Mutating an antibody against glycerophosphoryl diester phosphodiesterase

The target is a glycerophosphoryl diester phosphodiesterase from Pseudomonadota: MPRGLLLDTLWSGWLETALTLDCIAVVCNQDLWDGSSVTQARSAGLRLLAYTVNDEWAAQRLTALGIDGIITDRVDLFAPAAG

The starting antibody Fv, with each chain numbered sequentially: VH: EVQLQESGPSLVKPSQTLSLTCSVTGDSITSGHWSWIRKFPGNKLEYMGYIYYDGRTTYHPSLKSRISITRDTSKNQYYLQLNSVTTEDTATYYCASTYDYVWGAGTTVTVSS VL: DIVLTQSPATLSVTPGDSVSLSCRASQSINSLLHWYQQKSHESPRLLIKYATTLLSGIPSRFSGSGSGTDFTLSINSVETEDFGMYFCQQLFTDPLTFGGGTKLEIK

Predicted starting complex, target first:
């Protein structure tokens, strides 16, 4: 069964743990993703998700960083038809 | 339309605390993300930090020991406090809405004896 | 911290000239770079977001290019209103940082 490691902090060994558990994804609090953490996880071949992204500035930055997806409460704000 | 206006003292003595207010109209500070930026003499810009829609903050590491950004959502204002200022903190201070790409007019603060 | 090096520090031109302003990052920042203009006695104004996207209301003579470490802001046929300071800013990693600026001035 595919697994994702859910993180609310970047504790020591988070990346090694994701790989040891055969995770296919890391799901991080939006504030944990920056250029350094994205580069580390992507280099390990993991999919990158962010939660809970409810504001467009954060969504735009995370998209430009190369995040694979967001988890949001604001389906009205991030719907494809909303642009 | 979103408008931001800085207010506070134009002169602060060394070792004191610099306190500035950003008054926001045209949008709620509980929507988007709100920042403080300063421009030094010689045109160098420094992103000091920001406060998120939910009250979380991010600060420049060189300022982390003496900066505080707070807000009062009932007044639609957010604030900068910078402790233990020196003459090197002399700058023009701007508040800004990153979401709307709008900056306040800026307020010049001189730190001098 | 990611250092952004802008060159030249000062660029003196005649209205009508076309110019390119350089911003070089100390490491790859993908396309997470903004360009700002600040005219005398005004607040900074965002021109280009994410290296290449021109903001609404900004004249089409402005364009941005580059990714990774080397970025360029181009102004095709400079107008008198374009003189002022230009700054790049990275959003790749905290702390968010600005370049040292390029002053565009009349020759």

All structures and outcomes here come from computed predictions, not from measurements.

True or false: light Asn30→Glu/Phe92→Leu/Asp94→Glu weakens predicted binding? True, it is predicted to be weaker. The mutations add an acid to CDR-L1, and remove a ring and lengthen an acid in CDR-L3. Neither design can be placed reliably on the target, so contacts cannot explain the difference. The starting design remains the reference, the best so far, on which the next step builds.

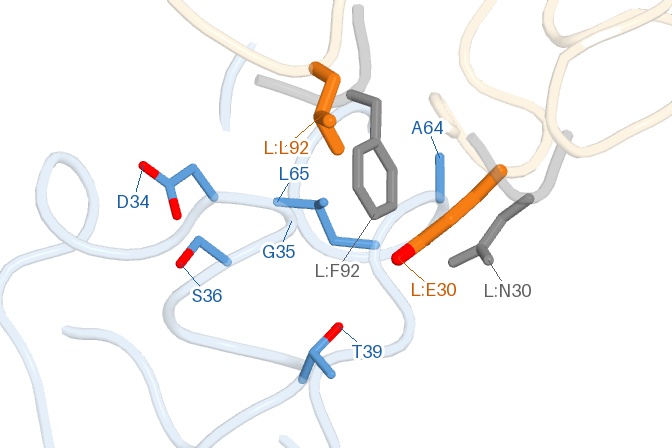
Light Asn30→Glu/Phe92→Leu with target Gly35, Ser36 and Leu65; old side chains are gray, new ones orange and target residues blue. In every panel, a dashed line is a polar contact in that particular model; the text goes by what most predictions agree on, which may be fewer bonds.

Does light Thr93→Tyr tend to improve or spoil modelled binding? It improves it greatly. The antibody now takes a defined position, with the new CDR-L3 tyrosine lying against target Gly35 and Ser36. These small helical residues probably leave a surface that a broad ring covers better than a short, branched threonine. This design becomes the reference.

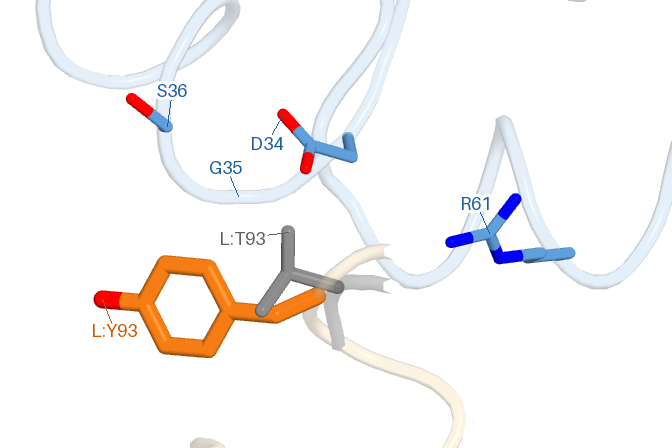
Light Thr93→Tyr with target Asp34, Gly35, Ser36 and Arg61.

Does heavy His33→Tyr/Thr98→Glu cost us anything in predicted binding? Yes, a great deal. Both original residues rest against target Trp57, and the variant has no dependable placement. A larger ring and a new charge may fit poorly beside the tryptophan, though this step cannot separate their effects. The reference stands.

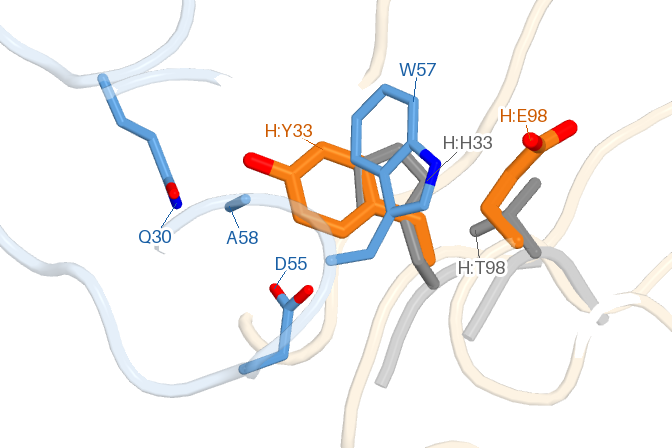
Heavy His33→Tyr/Thr98→Glu, overlaid on the earlier pose, with target Gln30, Asp55 and Trp57.

Is heavy His33→Tyr with light Tyr50→Glu favourable or unfavourable? Strongly unfavourable for predicted binding. In the reference, heavy His33 touches target Trp57, while light Tyr50 covers target Gln60 and Ala64 and hydrogen-bonds to the backbone of target Arg61. Glutamate offers neither the ring nor the hydroxyl donor, which may contribute, but the variant's position is too uncertain to show new contacts. Both mutations are dropped.

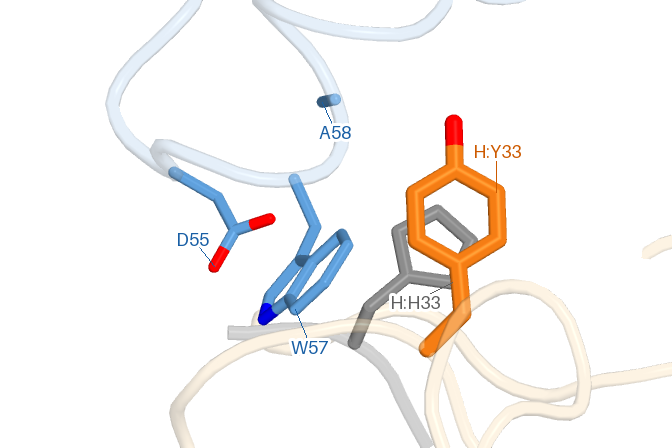
Heavy His33→Tyr with target Asp55, Trp57 and Ala58.

How should heavy Arg56→Asn with light Asp94→Ser/Leu96→Val be classified: enhancing, neutral or detrimental? Highly detrimental to computed affinity. Heavy Arg56 forms salt bridges with target Asp8 and Asp31, light Asp94 pairs with target Arg61, and light Leu96 meets target Trp57. Removing both charges and shortening the leucine plausibly loosens all these sites. No convincing complex emerges, and the reference stays.

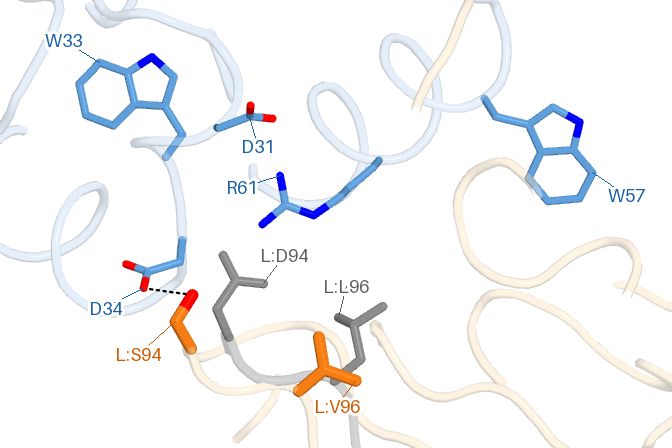
Light Asp94→Ser/Leu96→Val with target Asp34, Trp57 and Arg61.

Is the light Asp94→Lys variant expected to bind less well than the reference? Yes, less well. The aspartate pairs with target Arg61 but sits near the like charge of target Asp34. Lysine instead reaches target Asp31, making a salt bridge and a hydrogen bond to its backbone. Heavy Tyr50, Tyr52 and Thr58 also gain bonds to that residue, but heavy Arg56 loses its bridge there and its bond to target Asn29, and heavy Tyr50 leaves target Trp57. In this setting the losses seem to outweigh the gains, and the mutation is not kept.

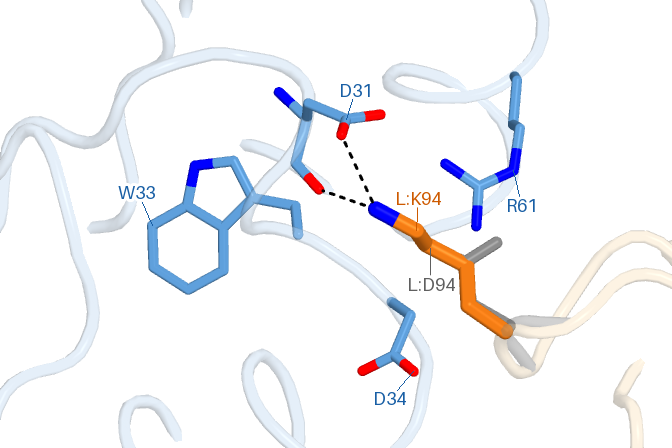
Light Asp94→Lys with target Asp31, Asp34 and Arg61.

True or false: light Phe92→Ser/Asp94→Asn makes a weaker binder in the model? True, it becomes weaker. Serine keeps the backbone-to-backbone hydrogen bond with target Gly35 but loses the ring's packing against target Gly35 and Leu65. Asparagine ends the repulsion with target Asp34 at the price of the bridge to target Arg61. A new bond from light Lys49 to target Gln60 apparently cannot compensate, so the reference holds.

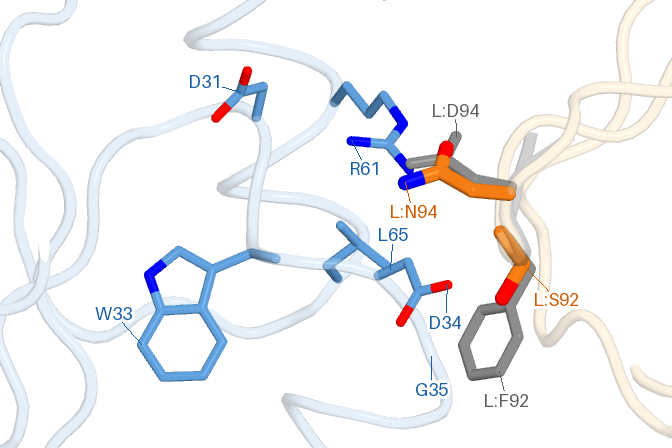
Light Phe92→Ser/Asp94→Asn with target Asp34, Gly35, Arg61 and Leu65.

Could you tell me whether heavy Tyr99→Lys with light Tyr50→Thr improves or spoils predicted binding? It spoils it badly. Heavy Tyr99 leans on target Trp57, and light Tyr50 lies along the same helix at target Gln60 and Ala64. Losing both rings may leave that helix poorly held, and the variant finds no settled position. Neither mutation goes forward.

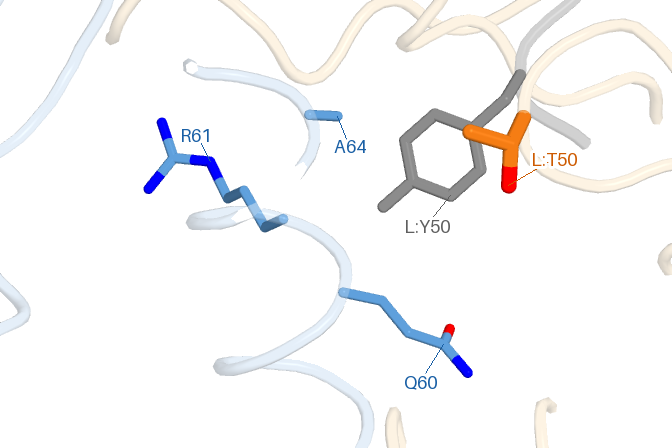
Light Tyr50→Thr with target Gln60, Arg61 and Ala64.

Does heavy His33→Leu cost any modelled binding? Yes, much is lost. The histidine sits against target Trp57, and this one mutation makes the whole placement unreliable. A branched, purely nonpolar side chain seems a poor substitute for the flat, polar ring. The reference is unchanged.

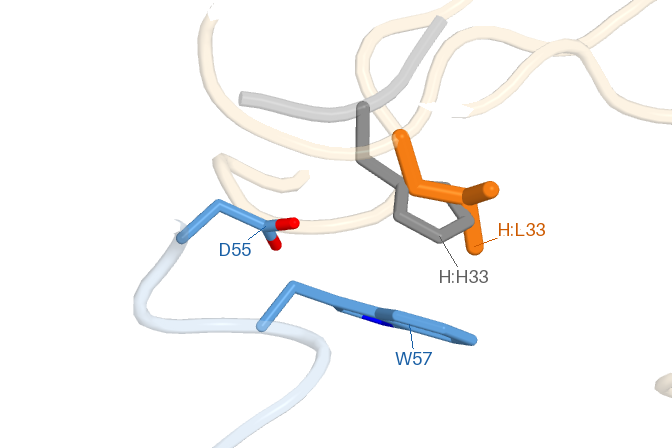
Heavy His33→Leu, overlaid on the earlier pose, with target Asp55 and Trp57.

Is heavy Tyr52→Leu with light Asp94→Met favourable or unfavourable? Unfavourable, by prediction. The tyrosine fits against target Gln30 and Asp31, which leucine only grazes. Methionine stays in touch with target Asp34 but cannot pair with target Arg61. Heavy Arg56 also loses its bridge to target Asp31, although heavy Tyr50 and Thr58 gain hydrogen bonds there. The pair is discarded.

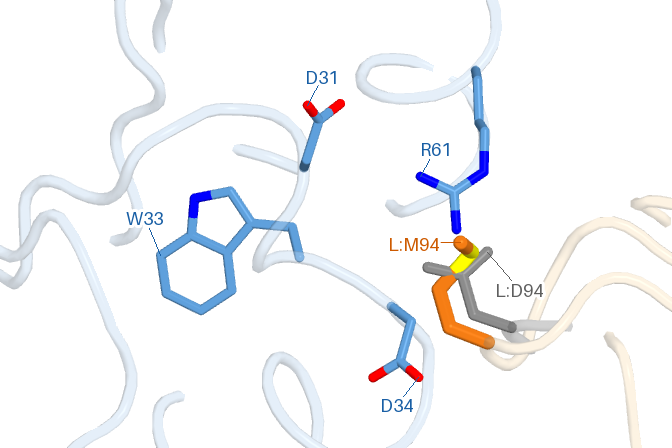
Light Asp94→Met with target Asp31, Asp34 and Arg61.

Is heavy His33→Tyr alone enhancing, neutral or detrimental? Severely detrimental to predicted affinity. With histidine against target Trp57 the complex is well defined, and with tyrosine it is not. The larger ring may lack room among its present neighbours, and it could account for much of the loss in the two earlier steps that include it. The reference stays.

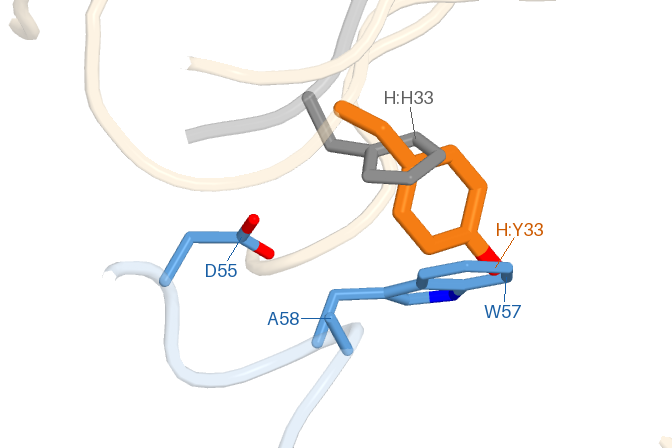
Heavy His33→Tyr, overlaid on the earlier pose, with target Asp55, Trp57 and Ala58.

Does heavy His33→Tyr/Tyr99→Ser with light Leu96→Phe bind less well than the reference in the model? No, it is predicted to bind better. All three original residues touch target Trp57. Heavy Tyr33 keeps that contact, extends to target Ala58 and hydrogen-bonds to target Gln30. Heavy Ser99 trades it for a bond to target Asp55, while light Phe96 spans target Trp57 and Arg61. Since the tyrosine fails alone, its companions matter: perhaps serine frees space while phenylalanine restores aromatic cover. All three enter the new reference.

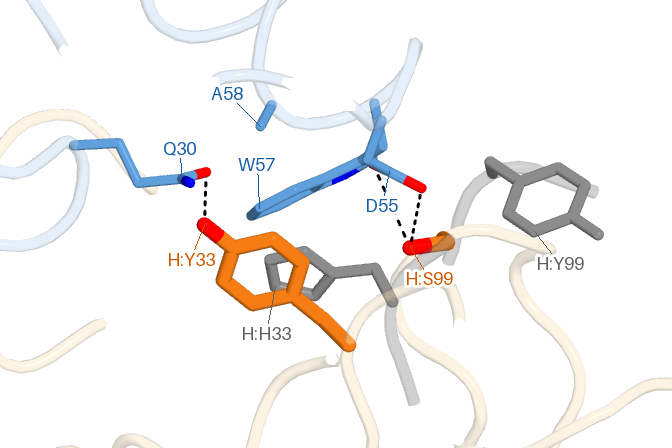
Heavy His33→Tyr/Tyr99→Ser with target Gln30, Asp55, Trp57 and Ala58.

True or false: heavy Tyr33→Leu/Ser99→Tyr with light Leu32→Phe weakens computed binding? True, and by a wide margin. The heavy mutations remove the side chains bonded to target Gln30 and Asp55, and the light one adds bulk where leucine already meets target Ala64 and Leu65. Without a trustworthy structure the cause stays open, though leucine at heavy position 33 also fares badly alone. The reference is retained.

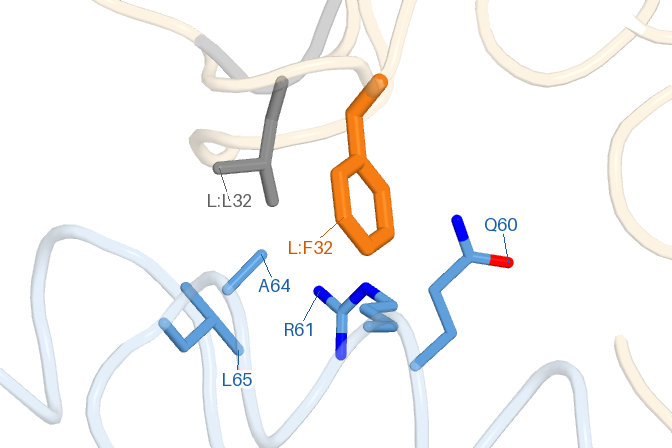
Light Leu32→Phe with target Gln60, Arg61, Ala64 and Leu65.

Would heavy Tyr33→Arg/Tyr50→Ile with light Phe92→Tyr improve or spoil predicted binding? It tends to spoil it. Arginine bridges to target Asp31 and Asp55 and still touches target Trp57, but gives up the bond to target Gln30. Isoleucine loses a faint contact with target Asp31, and light Tyr92 does what phenylalanine does. Nearby, heavy Tyr52, Tyr53 and Arg56 each lose a contact, so the new bridges may come at the expense of CDR-H2. Nothing is carried forward.

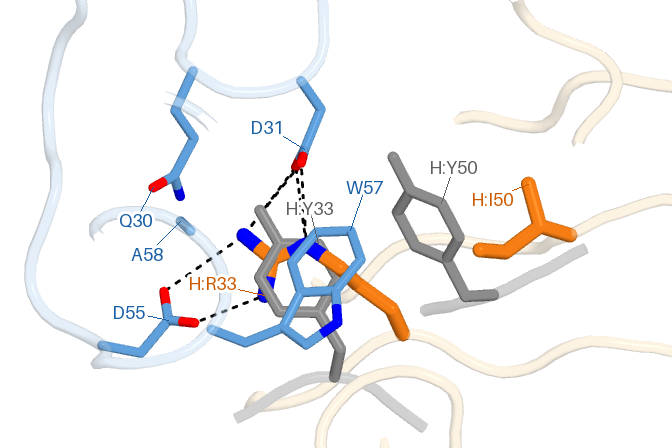
Heavy Tyr33→Arg/Tyr50→Ile with target Gln30, Asp31, Asp55 and Trp57.

Does heavy Tyr33→Asp with light Asp94→Lys cost us anything? No, predicted binding improves. Lysine forms a salt bridge with target Asp31 and bonds to its backbone, and this time heavy Arg56 keeps its own bridge there. Aspartate gives up the tyrosine's contacts, while heavy Tyr53 gains a bond to target Asn54. The contacts explain the gain only partly, since heavy Asp33 lies near target Asp55 and light Lys94 near target Arg61, both like-charge pairs. Given its earlier loss, the lysine seems to depend on its surroundings. This design becomes the reference.

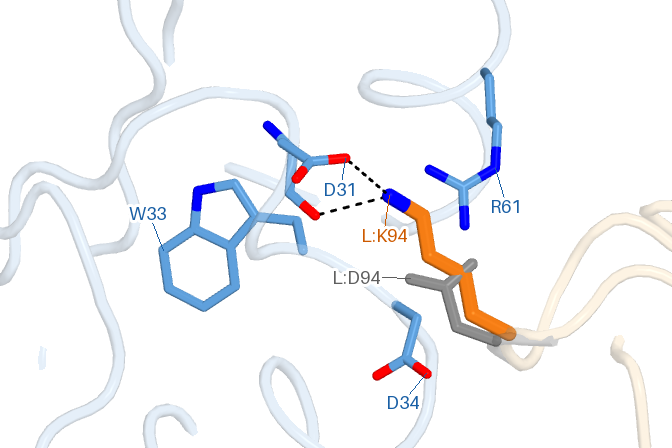
Light Asp94→Lys with target Asp31, Trp33, Asp34 and Arg61.

Is heavy Tyr52→Gln/Thr57→Ser with light Phe96→Gln favourable or unfavourable? Very unfavourable for modelled binding. Heavy Gln52 still touches target Asp31 but loses the hydrogen bond to it and the contact with target Gln30. Light Gln96 no longer holds target Trp57 or Arg61. Heavy Thr57 only brushes target Asp31, so the two lost rings are likelier causes than the serine. The reference stands.

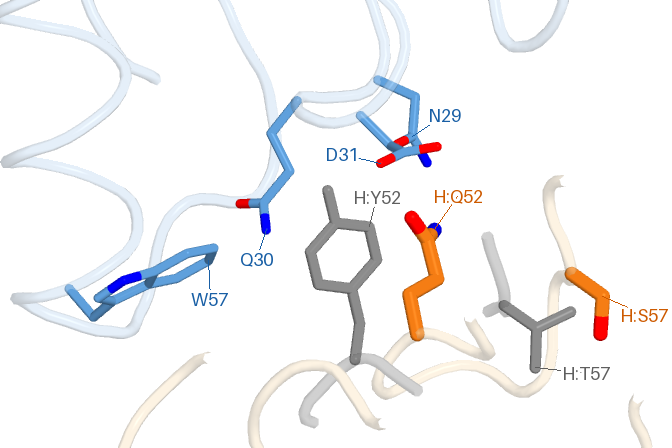
Heavy Tyr52→Gln/Thr57→Ser with target Asn29, Gln30 and Asp31.

How would you classify heavy Arg56→Leu with light Tyr50→Asp/Lys94→Asn: enhancing, neutral or detrimental? Sharply detrimental to expected affinity. Leucine cannot reproduce arginine's bridges to target Asp8 and Asp31 or its bond to target Asn29. Light Asp50 makes no lasting contact with the helix that tyrosine covers. Light Asn94 keeps the backbone hydrogen bonds but lacks the charge, leaving target Asp31 without either positive partner. These mutations are rejected.

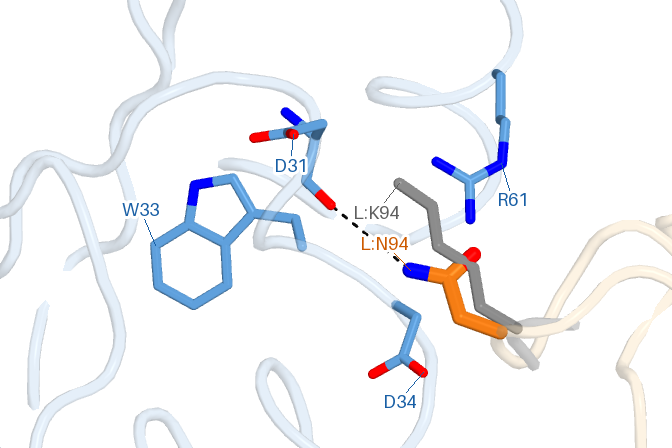
Light Lys94→Asn with target Asp31, Asp34 and Arg61.

Which design comes out best? The one carrying heavy His33→Asp/Tyr99→Ser and light Thr93→Tyr/Asp94→Lys/Leu96→Phe, which has a confidently modelled interface and is predicted to bind far better than the start: VH: EVQLQESGPSLVKPSQTLSLTCSVTGDSITSGDWSWIRKFPGNKLEYMGYIYYDGRTTYHPSLKSRISITRDTSKNQYYLQLNSVTTEDTATYYCASTSDYVWGAGTTVTVSS VL: DIVLTQSPATLSVTPGDSVSLSCRASQSINSLLHWYQQKSHESPRLLIKYATTLLSGIPSRFSGSGSGTDFTLSINSVETEDFGMYFCQQLFYKPFTFGGGTKLEIK

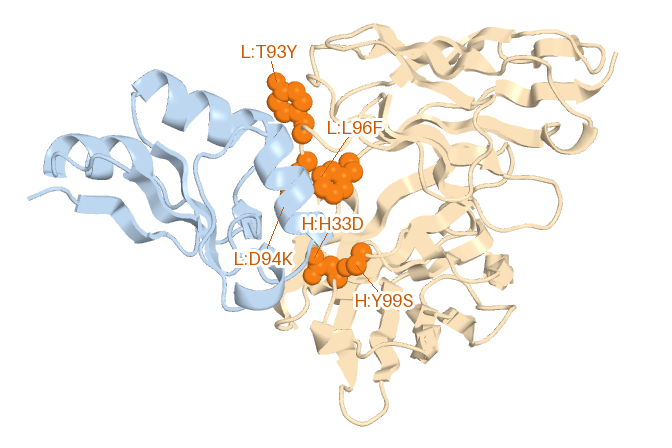
The final complex, with the target pale blue, the antibody pale orange and side chains that differ from the start as orange spheres.

What does this target want from a binder? The predictions favour aromatic rings against its helices. The clearest case is light Tyr93 on target Gly35 and Ser36, the only mutation shown to help alone. Light Phe92 covers target Gly35 and Leu65, light Tyr50 covers target Gln60, Arg61 and Ala64, and light Phe96 joins heavy Thr98 and Tyr101 around target Trp57. At target Asp31, the predictions favour positive charges and hydrogen-bond donors: heavy Arg56 and Tyr52, with light Lys94 where it adds to the arginine's bridge without displacing it.

They disfavour designs that trade the rings at light 50, 92 and 96 or heavy 52 for non-aromatic side chains, or that neutralise heavy Arg56, although that evidence comes from combined mutations. At heavy position 33 they disfavour leucine, while tyrosine and aspartate succeed only alongside other changes, so that position is best chosen together with the rest of the interface.